Side-chain chemistry at a nanobody interface with a bacterial antirepressor domain protein

A binder at this site must cover hydrophobic side chains while accommodating the charged groups and exposed backbone around them, all of which lose contact with water as a complex forms. The target is a bacterial antirepressor protein C-terminal domain-containing protein, of which the sequence here may be a single domain, and the binder is a nanobody (VHH).

Target sequence: MSAERPAVTLNDEGATVDVATLAEGLEIGAADVEALMRQGRLTSKFEKGVGSDAGRCRLTFWLDGKRFRIVVDGRGNVLKKLRTDYGSLGRR

Starting nanobody: EVQLVESGGGLVQAGGSLRLSCAASGSDLTILGAGWYRQAPGKQRVVVASITRNGKIKYSNSVKGRFTISRDNAKNTVYLQMNSLKPEDTAVYYCWLYPLSGRIYWGQGTQVTVSS

Co-folded model of the target and the binder:
Amino acid sequence: MSAERPAVTLNDEGATVDVATLAEGLEIGAADVEALMRQGRLTSKFEKGVGSDAGRCRLTFWLDGKRFRIVVDGRGNVLKKLRTDYGSLGRR
Amino acid sequence: EVQLVESGGGLVQAGGSLRLSCAASGSDLTILGAGWYRQAPGKQRVVVASITRNGKIKYSNSVKGRFTISRDNAKNTVYLQMNSLKPEDTAVYYCWLYPLSGRIYWGQGTQVTVSS
Repeated sequence: MSAERPAVTLNDEGATVDVATLAEGLEIGAADVEALMRQGRLTSKFEKGVGSDAGRCRLTFWLDGKRFRIVVDGRGNVLKKLRTDYGSLGRR
Repeated sequence: EVQLVESGGGLVQAGGSLRLSCAASGSDLTILGAGWYRQAPGKQRVVVASITRNGKIKYSNSVKGRFTISRDNAKNTVYLQMNSLKPEDTAVYYCWLYPLSGRIYWGQGTQVTVSS
């Protein structure tokens, strides 16, 4: 594992996320991220863990019918990345 | 590193006004785009307003004419002036800042409650 900066950082007021990490997780081009946020198609939520997950945080991003979720520890280290496609793709 | 500070929420009577602010502290921070989303209890997250570095502004139809987004590049701060507030505007308002550096900043949200 390289000693690069974390892809996610956290503080009491919010979070930061590398655009490249988000773009990879949502399978979109990094150049498209700002426009999708401005259009309201890419939204987010920040949640703290409870119980056995205390000290962890979860960032969830939605784009159309896709959801990308990142779980981080209290230092901002990424523990899990999950993408879920919950849109209506299965007509065939 | 960079800190994001949200402020300006609270409780207000219908017809009143609030001003939200969203600031990022840090050196050499150029903001390409910024805006707010909101989420009311039991509802979907929706865009409220956005502004680009070049001053291009977009509002949702539900807030046009009542809300004004602006930015102060010297302070790396974006403002949302909310006038003629309605109970339907009650929500958590989440700011976001998209800087040139390629790291997106999201706030944890600011509660706005509009009583009738």

Residues are numbered sequentially along each chain, without an antibody numbering scheme. Every structure is a prediction, and every effect on binding is computed from those models rather than measured.

At the start, the nanobody's third complementarity-determining region (CDR3) and the adjoining framework residue W106 pair, backbone to backbone, with target A15, V17 and V19. CDR1 and CDR2 face a target helix bearing E34 and R38. Each variant is made from, and compared with, the best design so far, called the working design.

1. G102N and R103F alter neighbouring CDR3 residues. G102 shares a backbone hydrogen bond with target V19, while R103 forms a salt bridge with target D18, hydrogen-bonds to T16 and the P6 backbone, and lies against the like-charged R5. Predicted affinity decreases sharply, and the starting design is kept. No reliable binding pose emerges. Losing the arginine's polar bonds may be costly in this background, although the two substitutions are not separated.

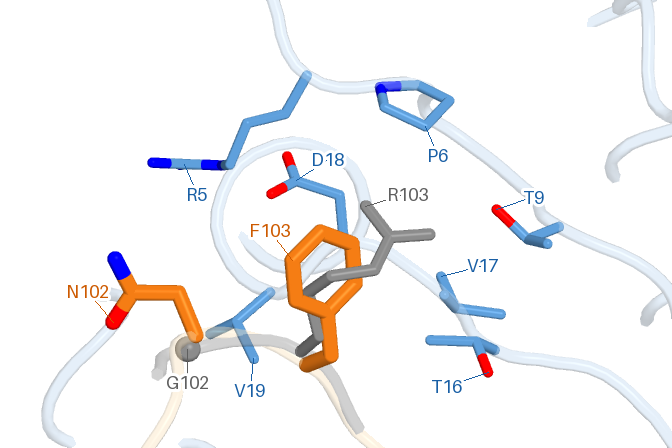
G102N and R103F, with old side chains in gray and new ones in orange, beside target residues in blue, including R5, T16, D18 and V19. Throughout, dashed lines are the polar contacts of just the one model drawn; the discussion ignores those that don't recur across predictions.

2. T52S in CDR2 accompanies Y98L, R103L and I104L in CDR3. T52 rests on target R38, Y98 on target V19, V33 and E34, and I104 on target V19 and M37, while R103 pairs with target D18. The result is a decrease in predicted affinity. The complex is too uncertain to read, but the leucines may reproduce the original shapes and polar bonds poorly.

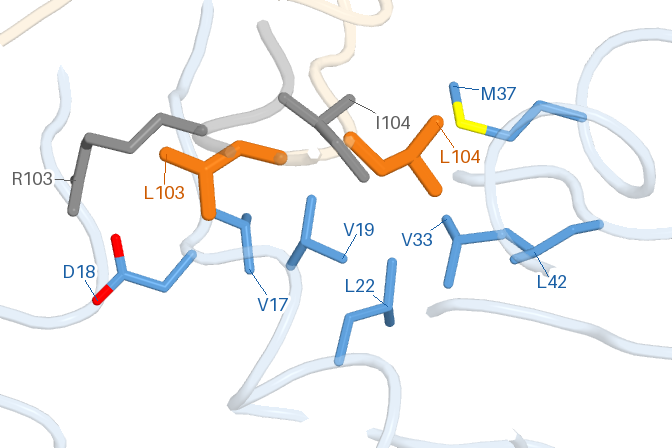
R103L and I104L, laid onto the earlier pose, near target V17, D18, V19 and M37.

3. T52S alone removes a methyl group from the CDR2 residue lying against target R38. Predicted affinity increases, and this variant becomes the working design. Serine keeps the contact, binder S50 gains a hydrogen bond to the target R38 backbone, and binder K58 meets target Q39. Binder G33 loses its backbone bond to target E34, while binder E6 is no longer close to the like-charged target E13. The smaller side chain probably lets CDR2 settle better against the helix.

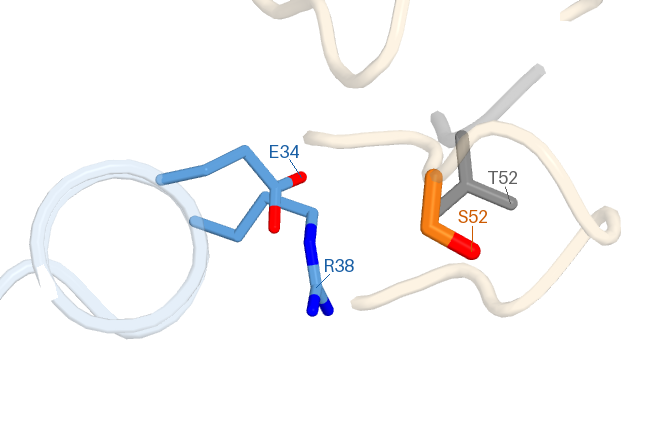
T52S beside target E34 and R38.

4. Y98L replaces the CDR3 ring that covers target V19, V33 and E34 in the starting complex. Predicted affinity decreases, and the nanobody cannot be placed with confidence. Leucine is hydrophobic but shorter and without a hydroxyl, so it may be less able to span a patch that is partly nonpolar and partly charged.

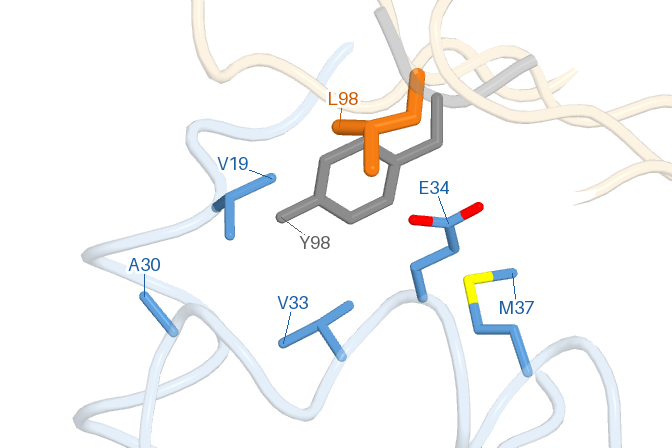
Y98L among target V19, V33, E34 and M37.

5. R103N shortens and neutralizes the CDR3 side chain that pairs with target D18 and also contacts R5, P6 and T16. A large decrease in predicted affinity follows, with no dependable pose. Asparagine plausibly offers neither the reach for arginine's polar bonds nor enough surface to compensate by packing.

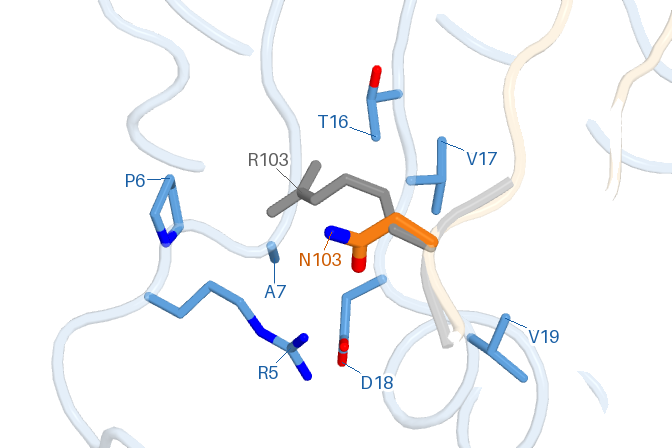
R103N near target R5, P6, T16 and D18.

6. I51E puts a charge at a CDR2 position that only grazes target R38, and G102Y adds a ring where the CDR3 backbone bonds to target V19. Predicted affinity decreases greatly. The binding geometry is unresolved; glutamate could disturb the nanobody's own packing, or tyrosine could crowd the paired backbones.

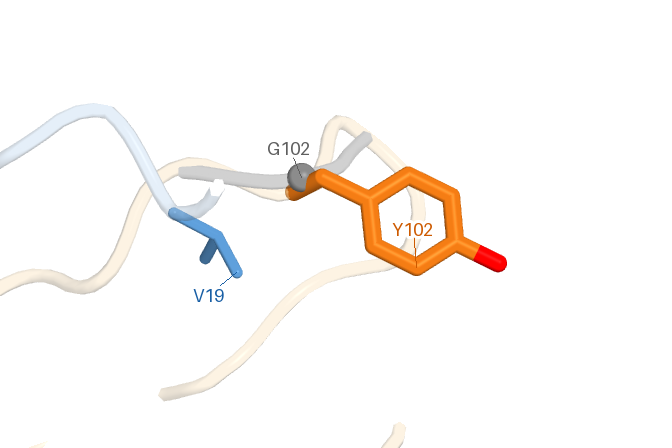
G102Y beside target V19.

7. K58I changes a CDR2 lysine lying against target Q39, and S101D changes a CDR3 serine with no consistent target contact. Together they increase predicted affinity, and both enter the working design. I58 now lies against target R38, and D101 makes a backbone hydrogen bond with target R5. Both substitutions make the binder less positive near a target arginine, which may explain the gain, though neither can be credited alone.

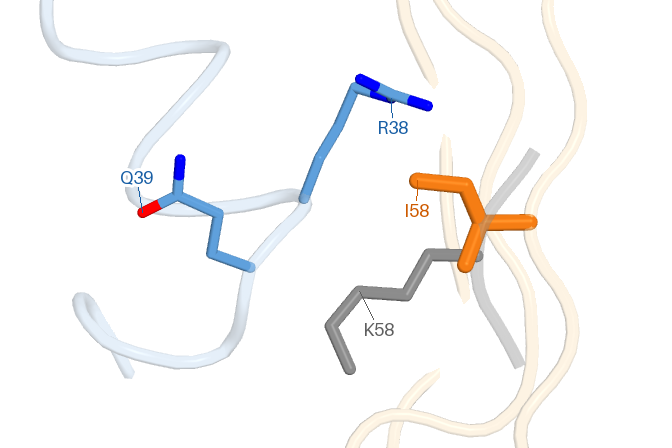
K58I beside target R38 and Q39.

8. S50A and I51P in CDR2 are combined with W96Y and G102Q in CDR3. On the target, S50 contacts R38, I51 brushes E34 and R38, W96 covers M37 and R38, and G102 bonds to the V19 backbone. Predicted affinity decreases steeply, leaving no trustworthy pose. Proline may distort the start of CDR2, and the smaller residues at 50 and 96 may support target R38 less well.

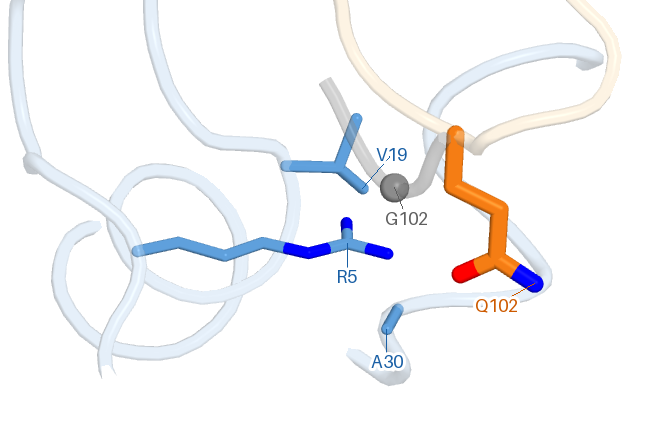
G102Q near target R5, V19 and A30.

9. G33S in CDR1 and I57T in CDR2 accompany a return of G102N and R103F. G33 lightly touches target E34, I57 has no steady partner, G102 bonds to target V19, and R103 now lies against target R5, V17 and D18. Predicted affinity increases, and all four are carried forward. S33 hydrogen-bonds to target E34, T57 grazes target R38, and N102 preserves the backbone bond. F103 covers target R5, A7, V17 and D18 without charge repulsion. The contrast with variant 1 suggests that context matters: here the arginine has already lost its salt bridge and may be cheaper to replace, and the new serine bond may also contribute.

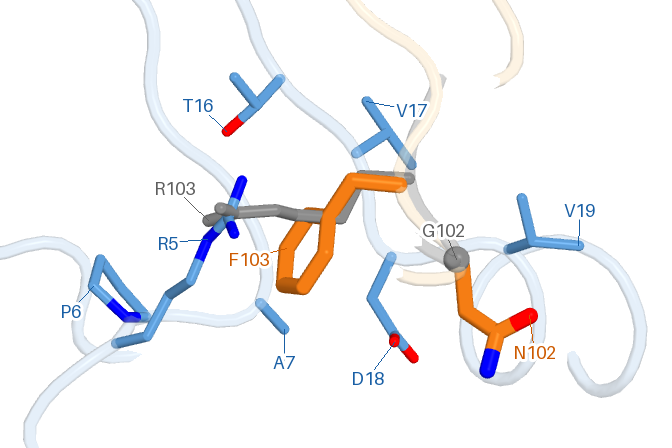
G102N and R103F near target R5, A7, V17, D18 and V19.

10. S50E replaces a CDR2 serine that hydrogen-bonds to both the backbone and the side chain of target R38. Predicted affinity decreases sharply, and no convincing pose is found. Although glutamate could in principle pair with arginine, this position probably has room only for a small side chain.

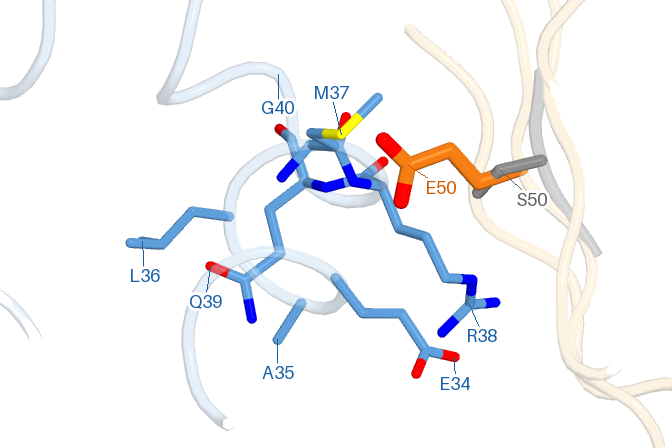
S50E, laid onto the earlier pose, near target M37, R38, Q39 and G40.

11. S33G, S50L, S52G and F103I span all three CDRs. S33 bonds to target E34, S50 and S52 contact target R38, and F103 covers target R5, A7, V17 and D18. The decrease in predicted affinity is large. New contacts cannot be assigned, but removing three hydroxyls and an aromatic ring likely weakens both the helix and strand sides of the interface.

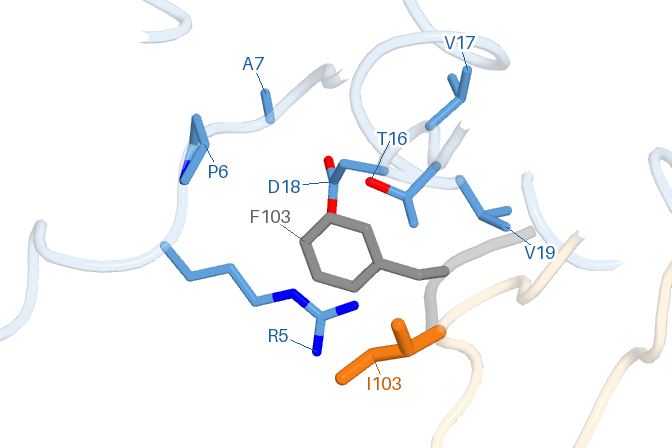
F103I, laid onto the earlier pose, near target R5, A7, V17 and D18.

12. S50L and I51F alter CDR2 beside target R38, while F103H and Y105R alter CDR3. F103 covers the patch around target A7 and V17, and Y105 bonds to target R5 and rests on T16. Predicted affinity decreases markedly. L50 touches target R38 without the serine's hydrogen bonds, and F51 has no steady contact. H103 bonds to target R5 but gives up A7 and V17, and R105 only skims target A15 and T16. Lost hydrogen bonds and lost nonpolar packing may both contribute.

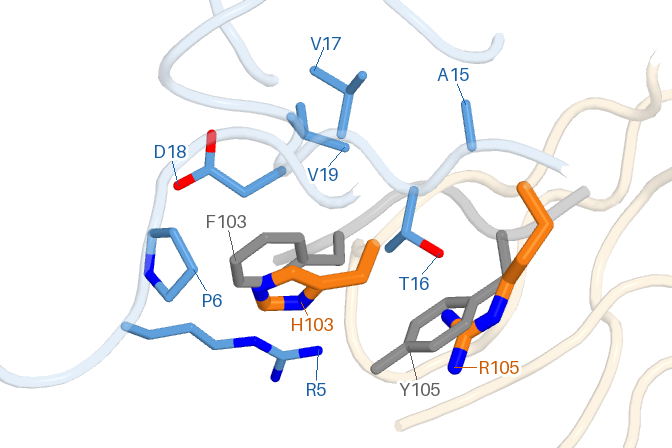
F103H and Y105R near target R5, A15, T16 and D18.

13. I58K restores lysine where isoleucine lies against target R38 and Q39, and D101N neutralizes an aspartate that by now forms a salt bridge with target R5. This pair greatly decreases predicted affinity. Both new residues make only glancing contact with those partners, and binder K56 loses its backbone bond to target R38. The result mirrors variant 7 and suggests that a shift toward positive charge at these positions suits the two target arginines poorly.

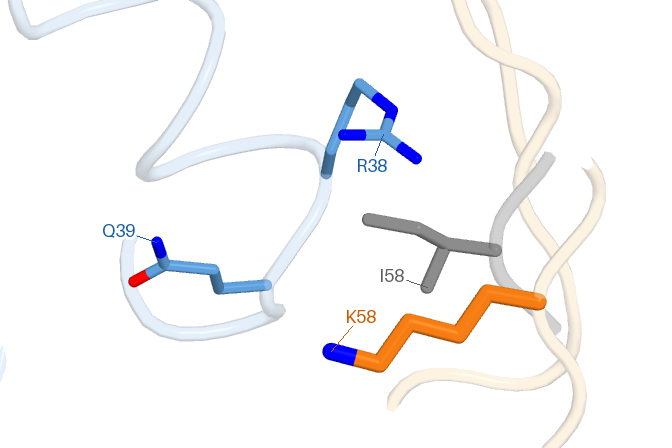
I58K beside target R38 and Q39.

14. S33R, I51Q, T57E and Y98K bring three charges to the helix-facing surface. S33 bonds to target E34, Y98 covers target V19 and E34, and I51 and T57 scarcely reach target R38. Predicted affinity decreases steeply, and the pose is uncertain. The new charges nominally complement the target helix, but their long side chains may not fit where a short hydrogen bond and a flat ring do.

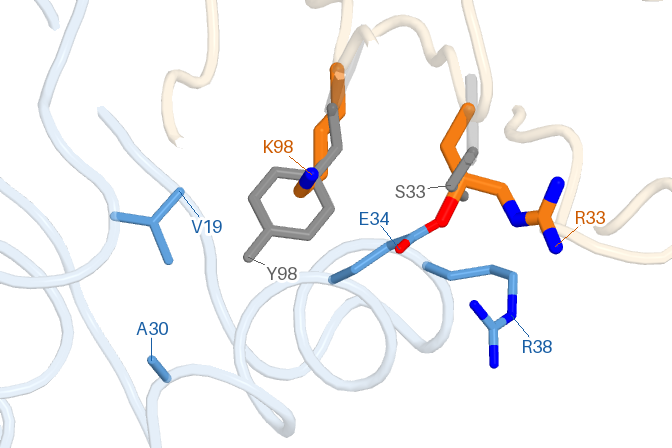
S33R and Y98K near target V19, A30, E34 and R38.

15. Y98D exchanges the CDR3 ring on target V19 and E34 for a short acid. There is a large decrease in predicted affinity, with no reliable complex to inspect. Aspartate would probably leave the valine uncovered and repel the glutamate, in keeping with the preference for tyrosine seen in variant 4.

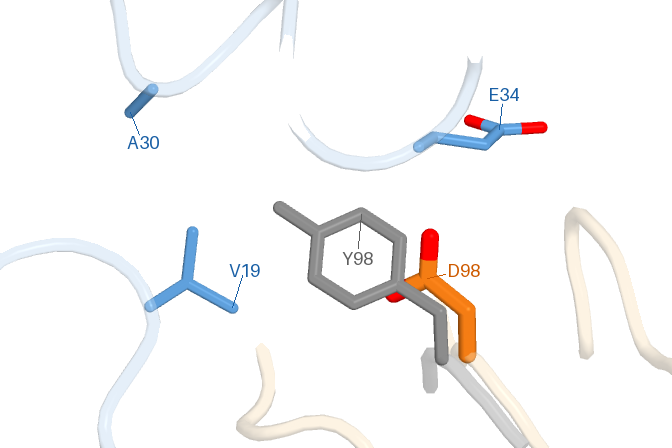
Y98D, laid onto the earlier pose, near target V19, A30 and E34.

16. S33D places an acid at the CDR1 position that hydrogen-bonds to target E34. Predicted affinity decreases strongly. D33 gains a salt bridge with target R38, but it sits close to the like-charged E34 and loses the hydrogen bond. The salt bridge from binder R53 to target E34 and the bond from binder K56 to target R38 also disappear. One new ion pair apparently cannot repay the repulsion and the disrupted network.

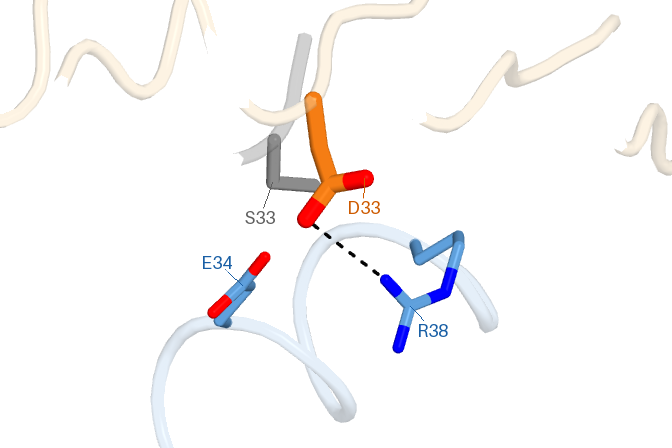
S33D beside target E34 and R38.

17. L32N in CDR1 joins I58K, Y98L and I104L. On the target, L32 brushes E34, I58 contacts R38 and Q39, Y98 covers V19 and E34, and I104 meets V19 and M37. Predicted affinity decreases. N32 and K58 make only marginal contact, L98 retains target E34, and L104 keeps its backbone bond while lying against target V17 and M37. Neither leucine covers target V19, which may account for part of the loss.

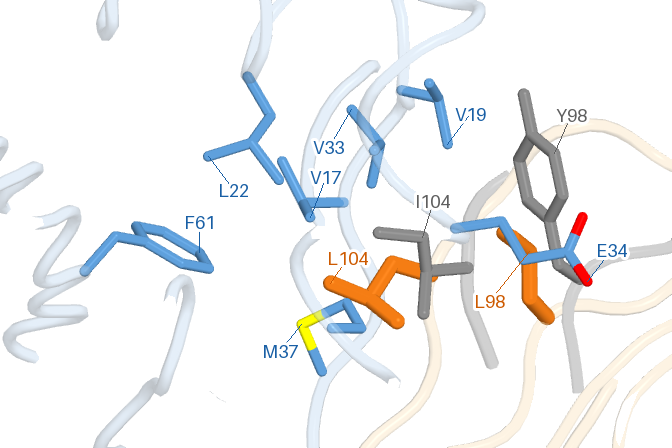
Y98L and I104L among target V17, V19, E34 and M37.

18. I58K is paired with F103L, changing the isoleucine on target R38 and Q39 and the ring on target R5, A7, V17 and D18. Here predicted affinity decreases sharply. K58 sits near the like-charged target R38, L103 loses target A7 and V17 while gaining T16, and target R5 loses its salt bridge with binder D101 and its hydrogen bond with binder Y105. Repulsion and poorer packing are plausible causes. Since variant 17 also carries I58K and loses less, the ring may matter in its own right.

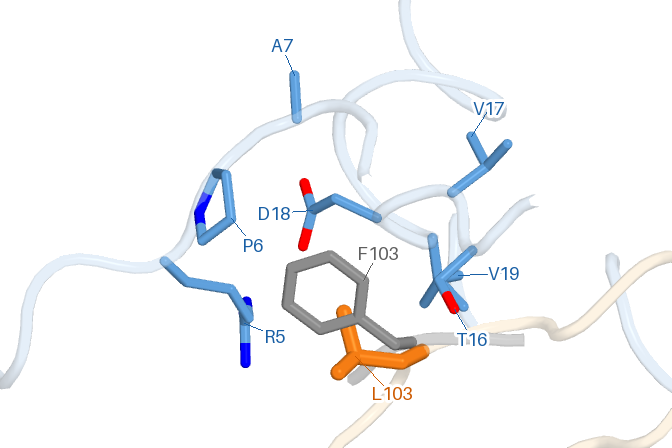
F103L near target R5, A7, T16, V17 and D18.

19. I58M and Y105K replace the CDR2 isoleucine on target R38 and Q39 and the CDR3 tyrosine that bonds to target R5 and rests on T16. Predicted affinity decreases by a wide margin. The pose shifts, neither new residue holds a steady contact, and binder F103 loses target A7 and V17. Two flexible side chains may brace the interface less well, and the lysine may be repelled by target R5.

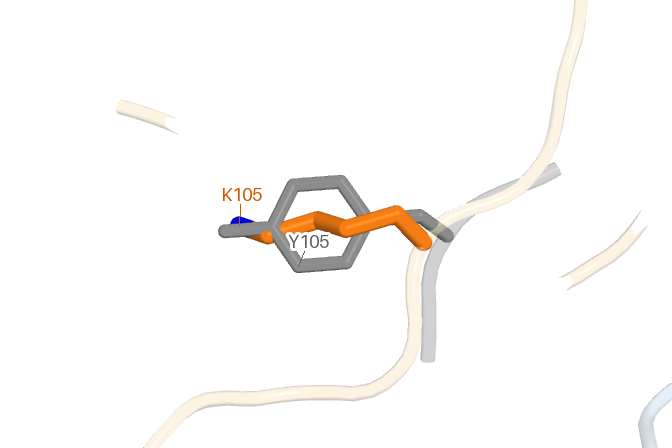
Y105K, with the old binder laid onto the new pose and no target residue close enough to be drawn.

The best design overall is variant 9, which carries G33S, T52S, I57T, K58I, S101D, G102N and R103F. Its predicted affinity is far higher than that of the starting nanobody, and its interface is modelled with moderate confidence.

Final nanobody: EVQLVESGGGLVQAGGSLRLSCAASGSDLTILSAGWYRQAPGKQRVVVASISRNGKTIYSNSVKGRFTISRDNAKNTVYLQMNSLKPEDTAVYYCWLYPLDNFIYWGQGTQVTVSS

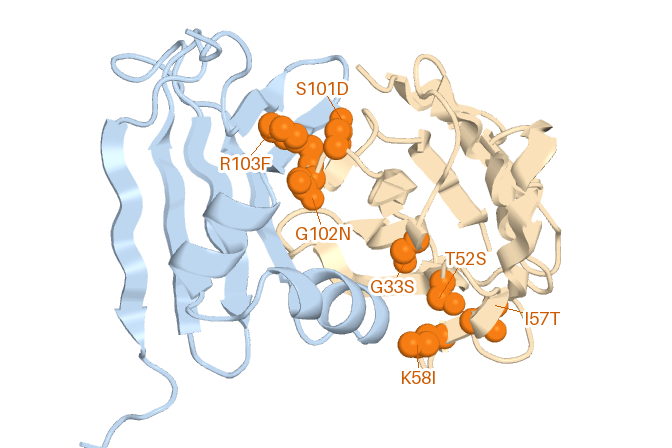
The final complex, with the target in pale blue, the binder in pale orange and side chains that differ from the start as orange spheres.

Along the target strand, the predictions favor backbone pairing from binder positions 102, 104 and 106 to target V19, V17 and A15, with large side chains covering the adjacent nonpolar surface. Tyrosine at binder position 98 has direct support from single substitutions. F103, I104 and Y105 are supported only by combined changes, and W106 makes extensive contacts but is never varied. Around target R5, the preferred arrangement is an acid at binder position 101 with aromatic rings at 103 and 105.

Against the target helix, the predictions favor small hydroxyl-bearing residues: serine at binder position 33 for target E34, and serines at 50 and 52 for target R38, with binder W96 and I58 also lying against that arginine. They disfavor acids at binder positions 33, 50 and 98, bulk at 50, and a short polar residue at 103. Variants that introduce a positive charge at 58 or 105 also fare poorly. An opposite charge nearby is thus insufficient reason to add a charged residue, which in these models must also fit the space and preserve the bonds around it.